Designing a Minibinder for a CopG Family Transcriptional Regulator

The target is a CopG family transcriptional regulator from Nocardiaceae: MSAEVVQLSSNGEEKSSGAAELGHDDTIVPSTVHLAVGVAHGLAQESKRTGRTHGEVVITAIEDVHSDLESLLFPGGKIGGSLFRARGVGGKPSEGKAEKKGVTVGLYADDWVIIDQLKDQFKARSRSHLIGTALKAHLGLDATTQTESD

The starting binder, our first baseline: SIDPENMTEEEYLAIMRELIELEKDNDPEFAEMLEKILKIIEEDPYSEKAYDELDKVGPEWWRRYLRHKRQQ

Predicted complex (target, then binder):
């Protein structure tokens, strides 16, 4: 059934580095992430505007902001790294009841592997943290600080 | 119709519940694992830990679900 060997523990030497018979699994795999309501709205609007799926917008956002991900994920900066484990500072919104909305994102299994690698590399708390942060920055939704009420 | 690119959270969870029922006779240990995750989500819908566990299983449970639907 599946053309892919479930265990690819060999670092993609022969089979995963371009062998057509072990090619990408083209199955779109859904995952639900929880986004701040404004971010979820922005995602839906961008998807509608561009005709892209939620997944296509997400990977575009991640690639667009990739070089800034660490500072975006942890706006309080980075501590440690000499005597103590390096860690990011900053976190979830400190607002009491952060309103969240579950949004399902469909991507290839290979895309999710990359997203999970980025999550682990940058020590994001979750897929939701990583994806939400990337979307917020990419779509300019930090504008909540720019669209101050008069 | 089932569209993993355009699915609500409620549809996502409903599909997971359907798969649990389908797997009870096929792979009860797998069904039990999913049911434990689902119970945590039902008690705390924003549990990052429970969704992380589900995401780790995600490719397999979705592939199993598609397999069942293909047999209908």
């Amino acid at each position: 059934m599946s053309a892919e060997v479930v265990q690819l523990s060999s670092n993609g030497e022969e089979k995963s580095s371009g062998a057509a018979e072990l090619g990408h699994d083209d199955t779109i795999v859904p995952s639900t992430v929880h986004l701040a309501v404004g971010v979820a709205h922005g995602l839906a609007q961008e998807s509608k505007r561009t005709g892209r799926t939620h997944g296509e917008v997400v990977i575009t956002a991640i690639e667009d902001v990739h070089s800034d991900l660490e500072s975006l994920l942890f706006p309080g900066g980075k501590i440690g790294g000499s005597l103590f484990r390096a860690r990011g500072v900053g976190g979830k919104p400190s607002e009491g009841k952060a309103e969240k909305k579950g949004v399902t994102v469909g991507l290839y299994a290979d895309d999710w592997v990359i997203i999970d690698q980025l999550k682990d590399q940058f020590k994001a708390r979750s897929r939701s943290h990583l994806i939400g942060t990337a979307l917020k920055a990419h779509l300019g939704l930090d504008a909540t600080t720019q669209t101050e009420s008069d | 119709s089932i569209d993993p690119e355009n699915m609500t959270e409620e549809e996502y969870l409903a599909i997971m519940r359907e798969l649990i029922e389908l797997e009870k006779d096929n792979d009860p240990e797998f069904a039990e694992m999913l049911e434990k995750i689902l119970k945590i989500i039902e008690e705390d819908p924003y549990s990052e830990k429970a969704y992380d566990e589900l995401d780790k299983v995600g490719p397999e449970w979705w592939r199993r679900y598609l397999r069942h639907k293909r047999q209908q």

Every structure and every change in binding described here is predicted by computation, not measured.

Q: Is the target predicted to be bound less tightly after the binder substitutions M7L/E48H/D55L?

A: Yes, much less tightly. In the baseline, M7 rests against target P30 and T104 and makes a backbone hydrogen bond to the latter. Binder E48 meets target S126, while D55 hydrogen-bonds to target S31 and forms a salt bridge with R127. The new design cannot be placed reliably on the target. Leucine at 55 has no polar group to offer, which may matter, but the three effects cannot be separated. We keep the starting binder.

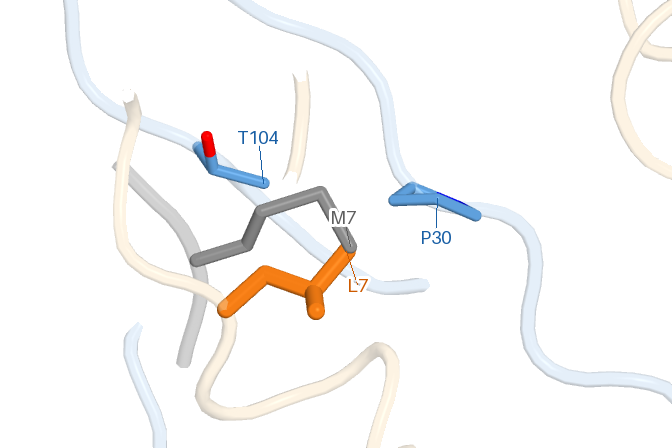
M7L beside target P30 and T104, with the old side chain gray, the new one orange and target residues blue. These views use one predicted model apiece and draw its polar contacts as dashes; the text counts only contacts that most of the models share.

Q: In your opinion, does D52P/R63E push the predicted affinity up or down?

A: Far down, so both are discarded. Binder D52 only grazes target K119, whereas R63 forms a salt bridge with target D25. No dependable bound arrangement emerges afterward. Proline may distort the binder's third helix, and glutamate at 63 may repel the aspartate that arginine attracted.

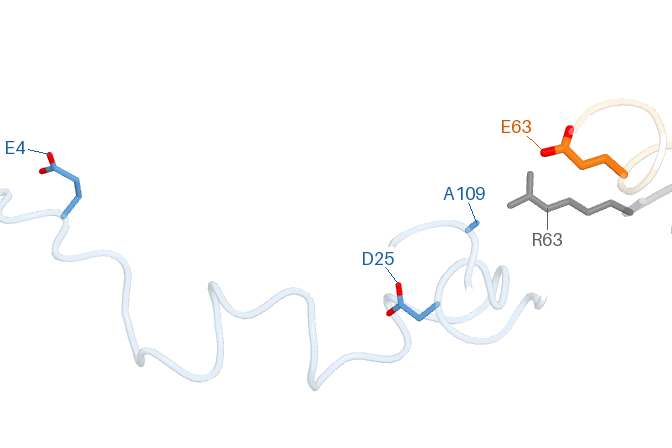
R63E with target E4, D25 and A109.

Q: Is the E48S design expected to gain or lose affinity?

A: It is expected to lose affinity, and E48 stays. Glutamate sits against target S126, while the shorter serine only brushes target H34 and S128. Binder Y46 also loses target H34, although P59 picks up target V29. Serine may simply lack the reach this site calls for.

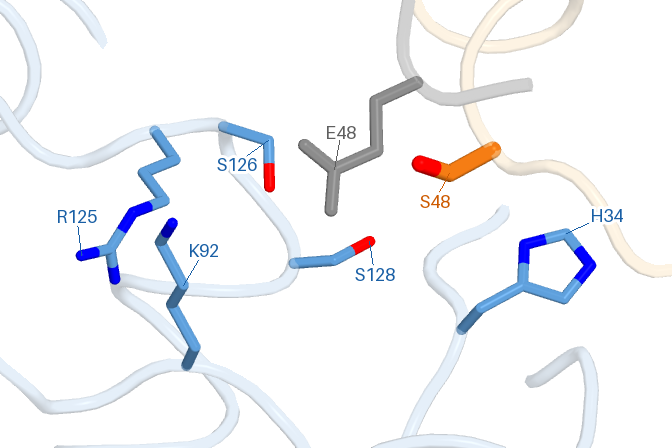
E48S with target H34, R125, S126 and S128.

Q: What is the net effect on modelled binding when the baseline receives Y12F/E48D?

A: Essentially none, and the baseline stands. In the first helix, Y12 covers target P30, S31 and T32; phenylalanine, lacking the hydroxyl, keeps P30 and S31. Binder D48 stays against target S126 and hydrogen-bonds to it, H34 and S128. The substitutions may each be harmless, or they may offset one another.

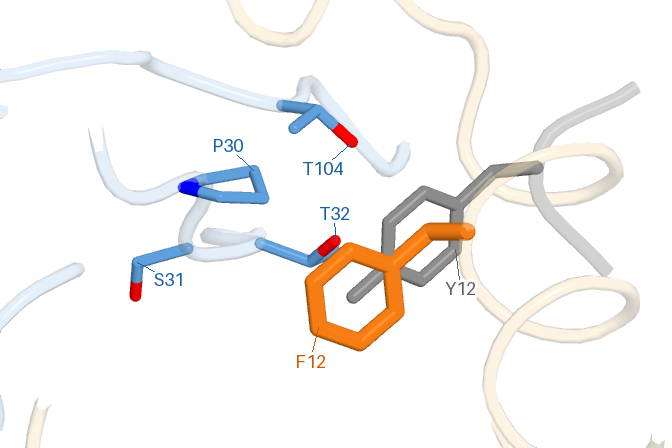
Y12F with target P30, S31, T32 and T104.

Q: Should we expect the target to be held less tightly after E9M/D55N?

A: Yes, the predicted loss is large, and the pair is dropped. Methionine preserves the contacts of E9 with target T32 and G102 but cannot replace its hydrogen bond to H34. In this design N55 has no lasting partner, where aspartate engaged target S31 and R127. This comparison alone cannot divide the blame.

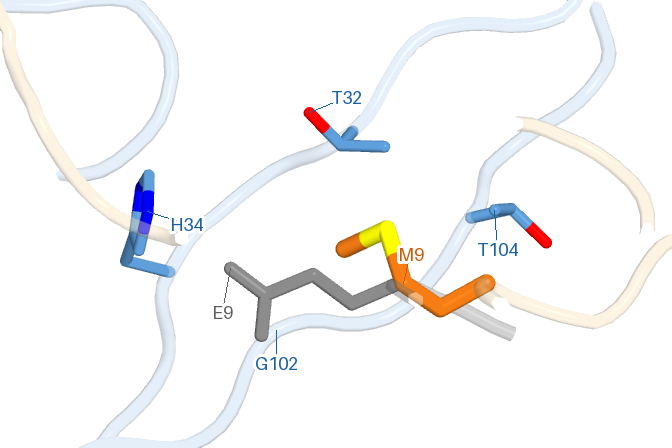
E9M with target T32, H34 and G102.

Q: Which way would you say D52W moves the computed affinity?

A: Down, so the baseline is unchanged. The faint contact of aspartate with target K119 disappears, and tryptophan finds no stable partner. A large ring left exposed could be unfavorable, but so small a change in contacts does not really explain the result.

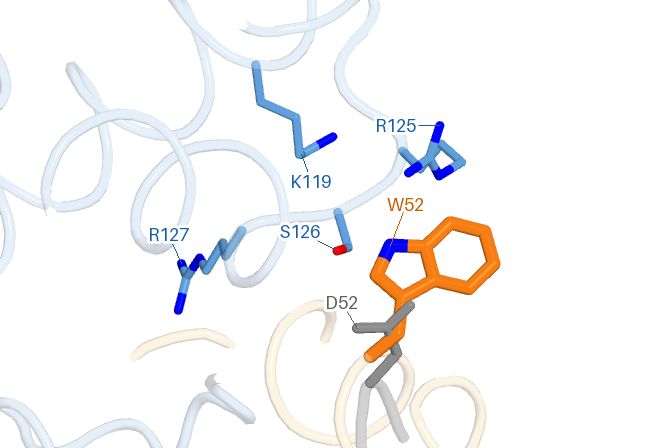
D52W with target K119, R125, S126 and R127.

Q: How do you assess E9W: a likely gain or a likely loss of affinity?

A: A large loss is predicted, and we keep E9. Tryptophan still touches target T32 but gives up G102 and the hydrogen bond to H34. Binder Y12 loses target P30 and binder Y46 loses target H34, though binder W61 now reaches P30. The bulky ring seems to remove a polar anchor and disturb its neighbors too.

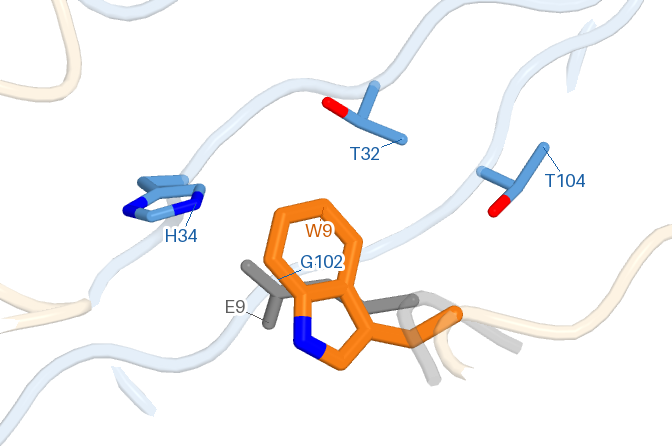
E9W with target T32, H34 and G102.

Q: What is the net effect of T8L on predicted binding?

A: No appreciable effect, so T8 remains. Threonine and leucine alike only skim target T104. This loop position apparently lies too near the edge of the interface for extra hydrophobic surface to count.

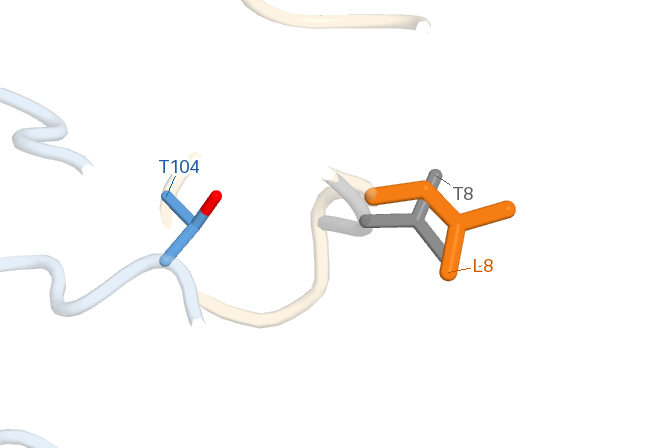
T8L with target T104.

Q: Will the modelled binding be weaker after E9F/D52V?

A: Yes, weaker, and neither is kept. Phenylalanine retains target T32 and G102 without the hydrogen bond to H34, while position 52 trades a glancing contact with target K119 for equally light ones with R125 and S126. The binder shifts: its E48 gains a hydrogen bond to target S126, but its D55 loses one to target S31. The result fits a preference for glutamate at 9, although valine may contribute.

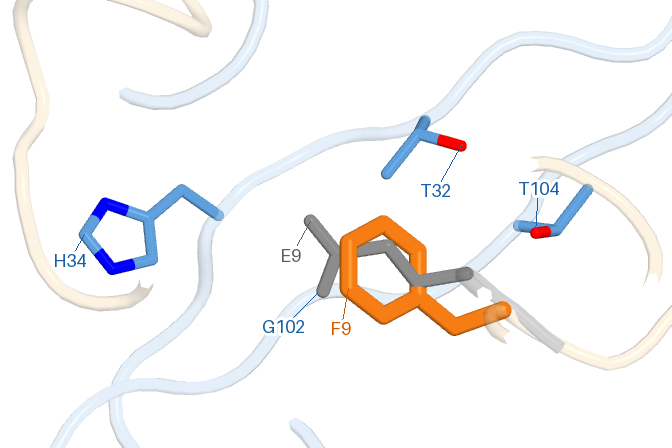
E9F with target T32, H34 and G102.

Q: Do you think E5S/Y12N/R63Y sends the predicted affinity up or down?

A: Down, leaving the baseline in place. Binder E5 lies against target I28 and T53, which serine hardly reaches. N12 exchanges the ring's coverage of target P30 through T32 for hydrogen bonds to T32 and T104. Y63 replaces the salt bridge to target D25 with a hydrogen bond and leans on T27 and V29. Meanwhile, binder M7 and E9 lose their hydrogen bonds to the target. The new contacts apparently fail to repay what is lost.

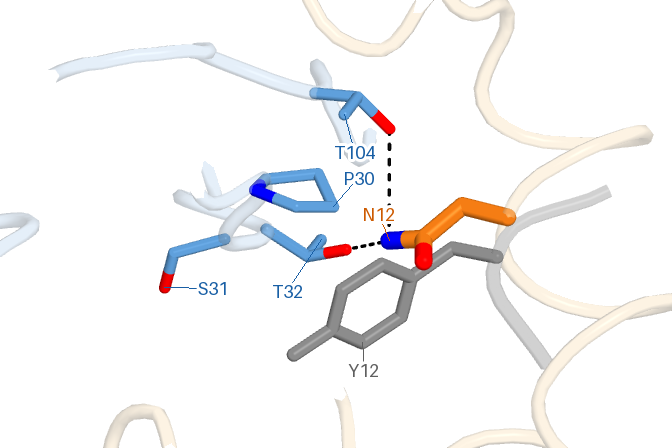
Y12N with target P30, S31, T32 and T104.

Q: Is P4Y/Y51L/W62Y likely to gain or lose affinity in the prediction?

A: It loses heavily and is set aside. In the baseline, P4 touches target I28 and P30, Y51 lies over target T32 and H34, and W62 covers target V29 and P30 while hydrogen-bonding to the I28 backbone. With all three replaced, the binder's placement is too uncertain to interpret. The fit along this target strand is probably disrupted, but no single substitution can be held responsible.

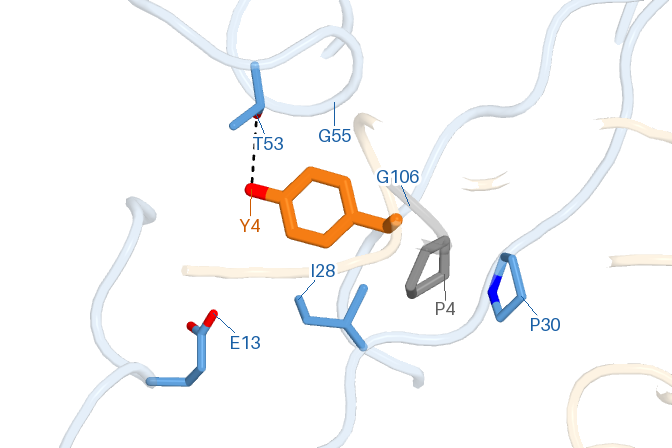
P4Y with target I28, P30, T53 and G106.

Q: On balance, what does E9D/Y12I/R70P do to computed binding?

A: It brings a large net loss, and none of it is retained. The shorter D9 hydrogen-bonds to target T32 instead of H34, and I12 only grazes target T32 and T104, leaving P30 and S31. Position 70 has no lasting target contact either way, though proline could fray the helix. Negative charge alone may not suffice at 9, but the accompanying substitutions leave that open.

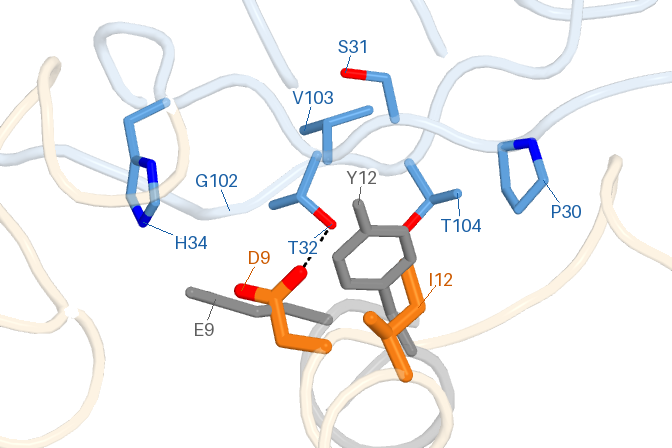
E9D/Y12I with target P30, S31, T32, H34 and T104.

Q: Is the target predicted to be bound less tightly after D55N alone?

A: No, more tightly, and this design becomes the baseline. Asparagine keeps the hydrogen bond to target S31 and stays against R127, with a hydrogen bond replacing the salt bridge. A neutral amide may cost less to withdraw from water than a carboxylate. This also points to methionine, alone or in combination, as the trouble in E9M/D55N.

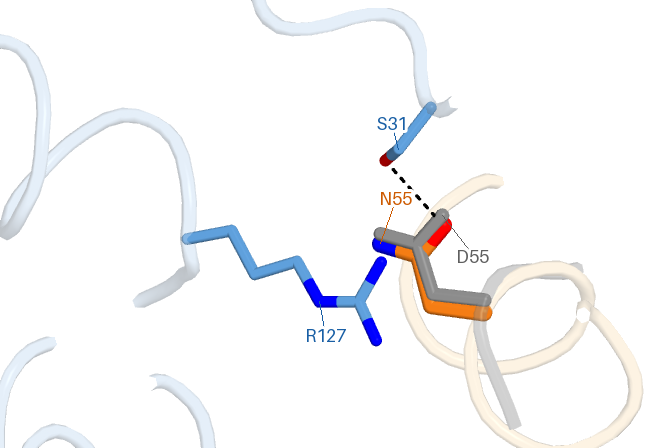
D55N with target S31 and R127, the old binder laid onto the new pose.

Q: What is your view of I41L/N55D/L66V: does predicted affinity rise or fall?

A: It falls sharply, so we stay with N55. Position 41, in the second helix, has no steady hold on the target before or after, and V66 loses leucine's light touch on target T27. D55 restores the salt bridge to target R127, but those from binder E48 to target R125 and binder R63 to target D25 disappear. Undoing D55N plausibly explains part of the decline.

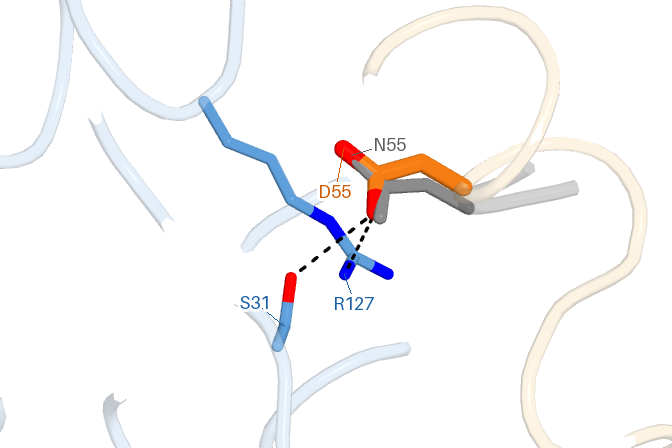
N55D with target S31 and R127.

Q: Would you expect Y51W/D52N/R63K to gain or lose affinity?

A: It is predicted to gain, and all three join N55 in the baseline. W51 offers a broader ring to the same target residues, T32 and H34. N52 leaves the marginal contact with target K119 to hydrogen-bond to the R125 backbone and rest against S126. K63 preserves the salt bridge to target D25. Together these seem to outweigh losses elsewhere, including hydrogen bonds from binder Y46 to target K100 and binder N55 to target S31, though none earns individual credit.

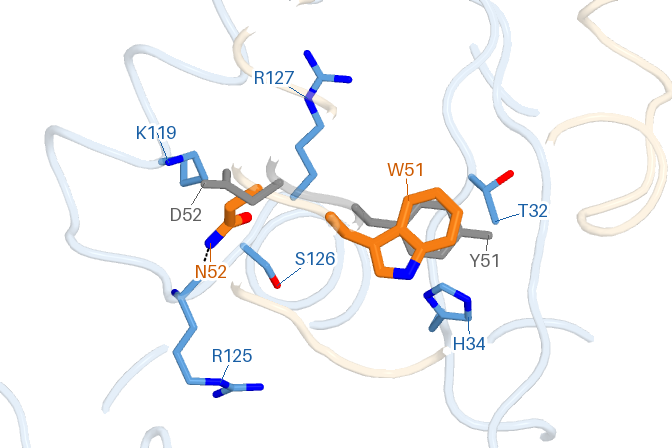
Y51W/D52N with target T32, H34, K119, R125 and S126.

Q: What is the net effect on modelled binding when this baseline takes W51S?

A: A large net loss, so W51 stays. Serine abandons target T32 and H34 and merely brushes S126. Binder E9 also loses its close packing against that same pair. Since only one residue changes, this is good evidence that the large ring matters, perhaps both by covering the strand and by supporting its neighbors.

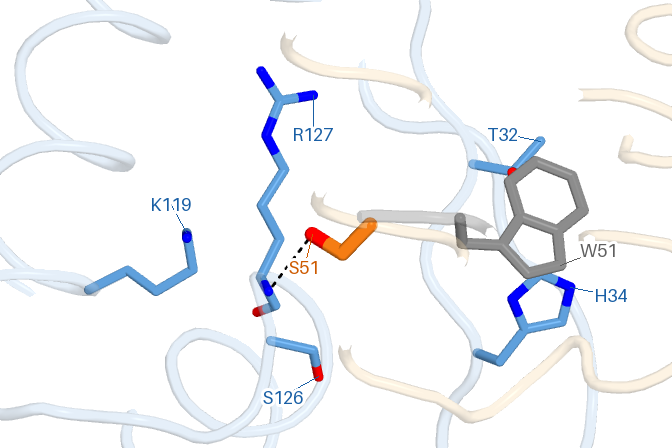
W51S with target T32, H34 and S126.

Q: Will the target be bound less tightly, by prediction, after E5Y/P59V?

A: No, more tightly, and both enter the baseline. Y5 keeps the contacts with target I28, T53 and G106, without glutamate's hydrogen bond to T53. V59, like proline, meets target V29 and A109. Binder K63 gains target T27, while N55 loses its hydrogen bond to target R127. The partners change too little to settle the cause, but a ring may suit this largely nonpolar patch, and removing proline may ease the helix.

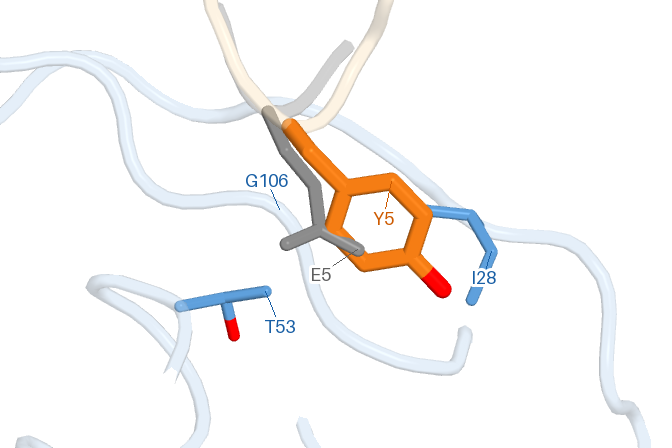
E5Y with target I28, T53 and G106.

Q: Does W62Y, in your judgment, push the computed affinity up or down?

A: Neither direction, it seems, and W62 is retained. Tyrosine covers target V29 and P30 as tryptophan does, but lacks its hydrogen bond to the I28 backbone. Aromatic packing therefore appears to matter more here than that bond.

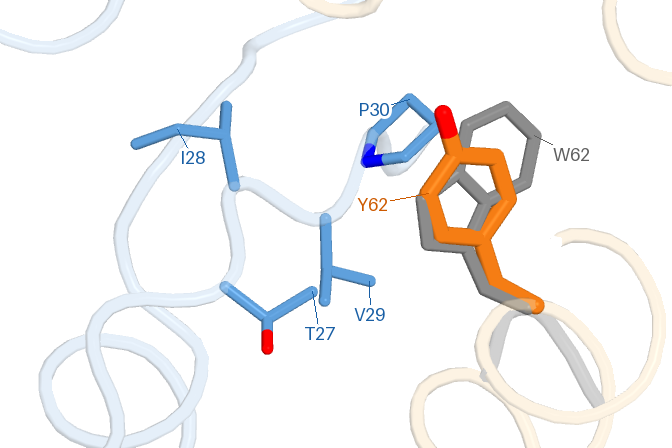
W62Y with target I28, V29 and P30.

The best design overall carries E5Y/Y51W/D52N/N55 together with P59V/R63K, its N55 coming from D55N. It is predicted to bind far better than the starting binder, with a confidently modelled interface.

Its sequence: SIDPYNMTEEEYLAIMRELIELEKDNDPEFAEMLEKILKIIEEDPYSEKAWNELNKVGVEWWKRYLRHKRQQ

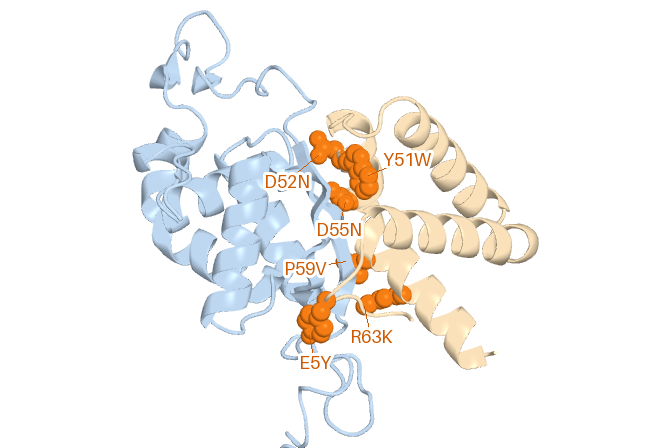
The final complex, with the target pale blue, the binder pale orange and side chains that differ from the start as orange spheres.

The predictions favor a binder that covers the target strand from I28 to H34 with rings and nonpolar side chains. Binder P4, Y5, M7, Y12, V59 and W62 gather along target I28 through S31, while W51 covers target T32 and H34, and Y46 meets target H34 and K100. The clearest preferences are a large aromatic residue at binder position 51 and glutamate at 9, which reaches target H34 with a hydrogen bond. Position 62 accepts tryptophan or tyrosine.

Around that core, the predictions favor polar partners for target R125 through R127: an acidic residue at binder position 48, and asparagines at 52 and 55. A positive side chain at 63 complements target D25. Of the adopted substitutions, only D55N shows its benefit alone; the others are supported as groups. The changes to avoid, by these predictions, are shrinking 48 or 51 to serine, placing hydrophobic residues at 9 or tryptophan at 52, and, less certainly, reversing the charge at 63 or adding prolines to the third helix.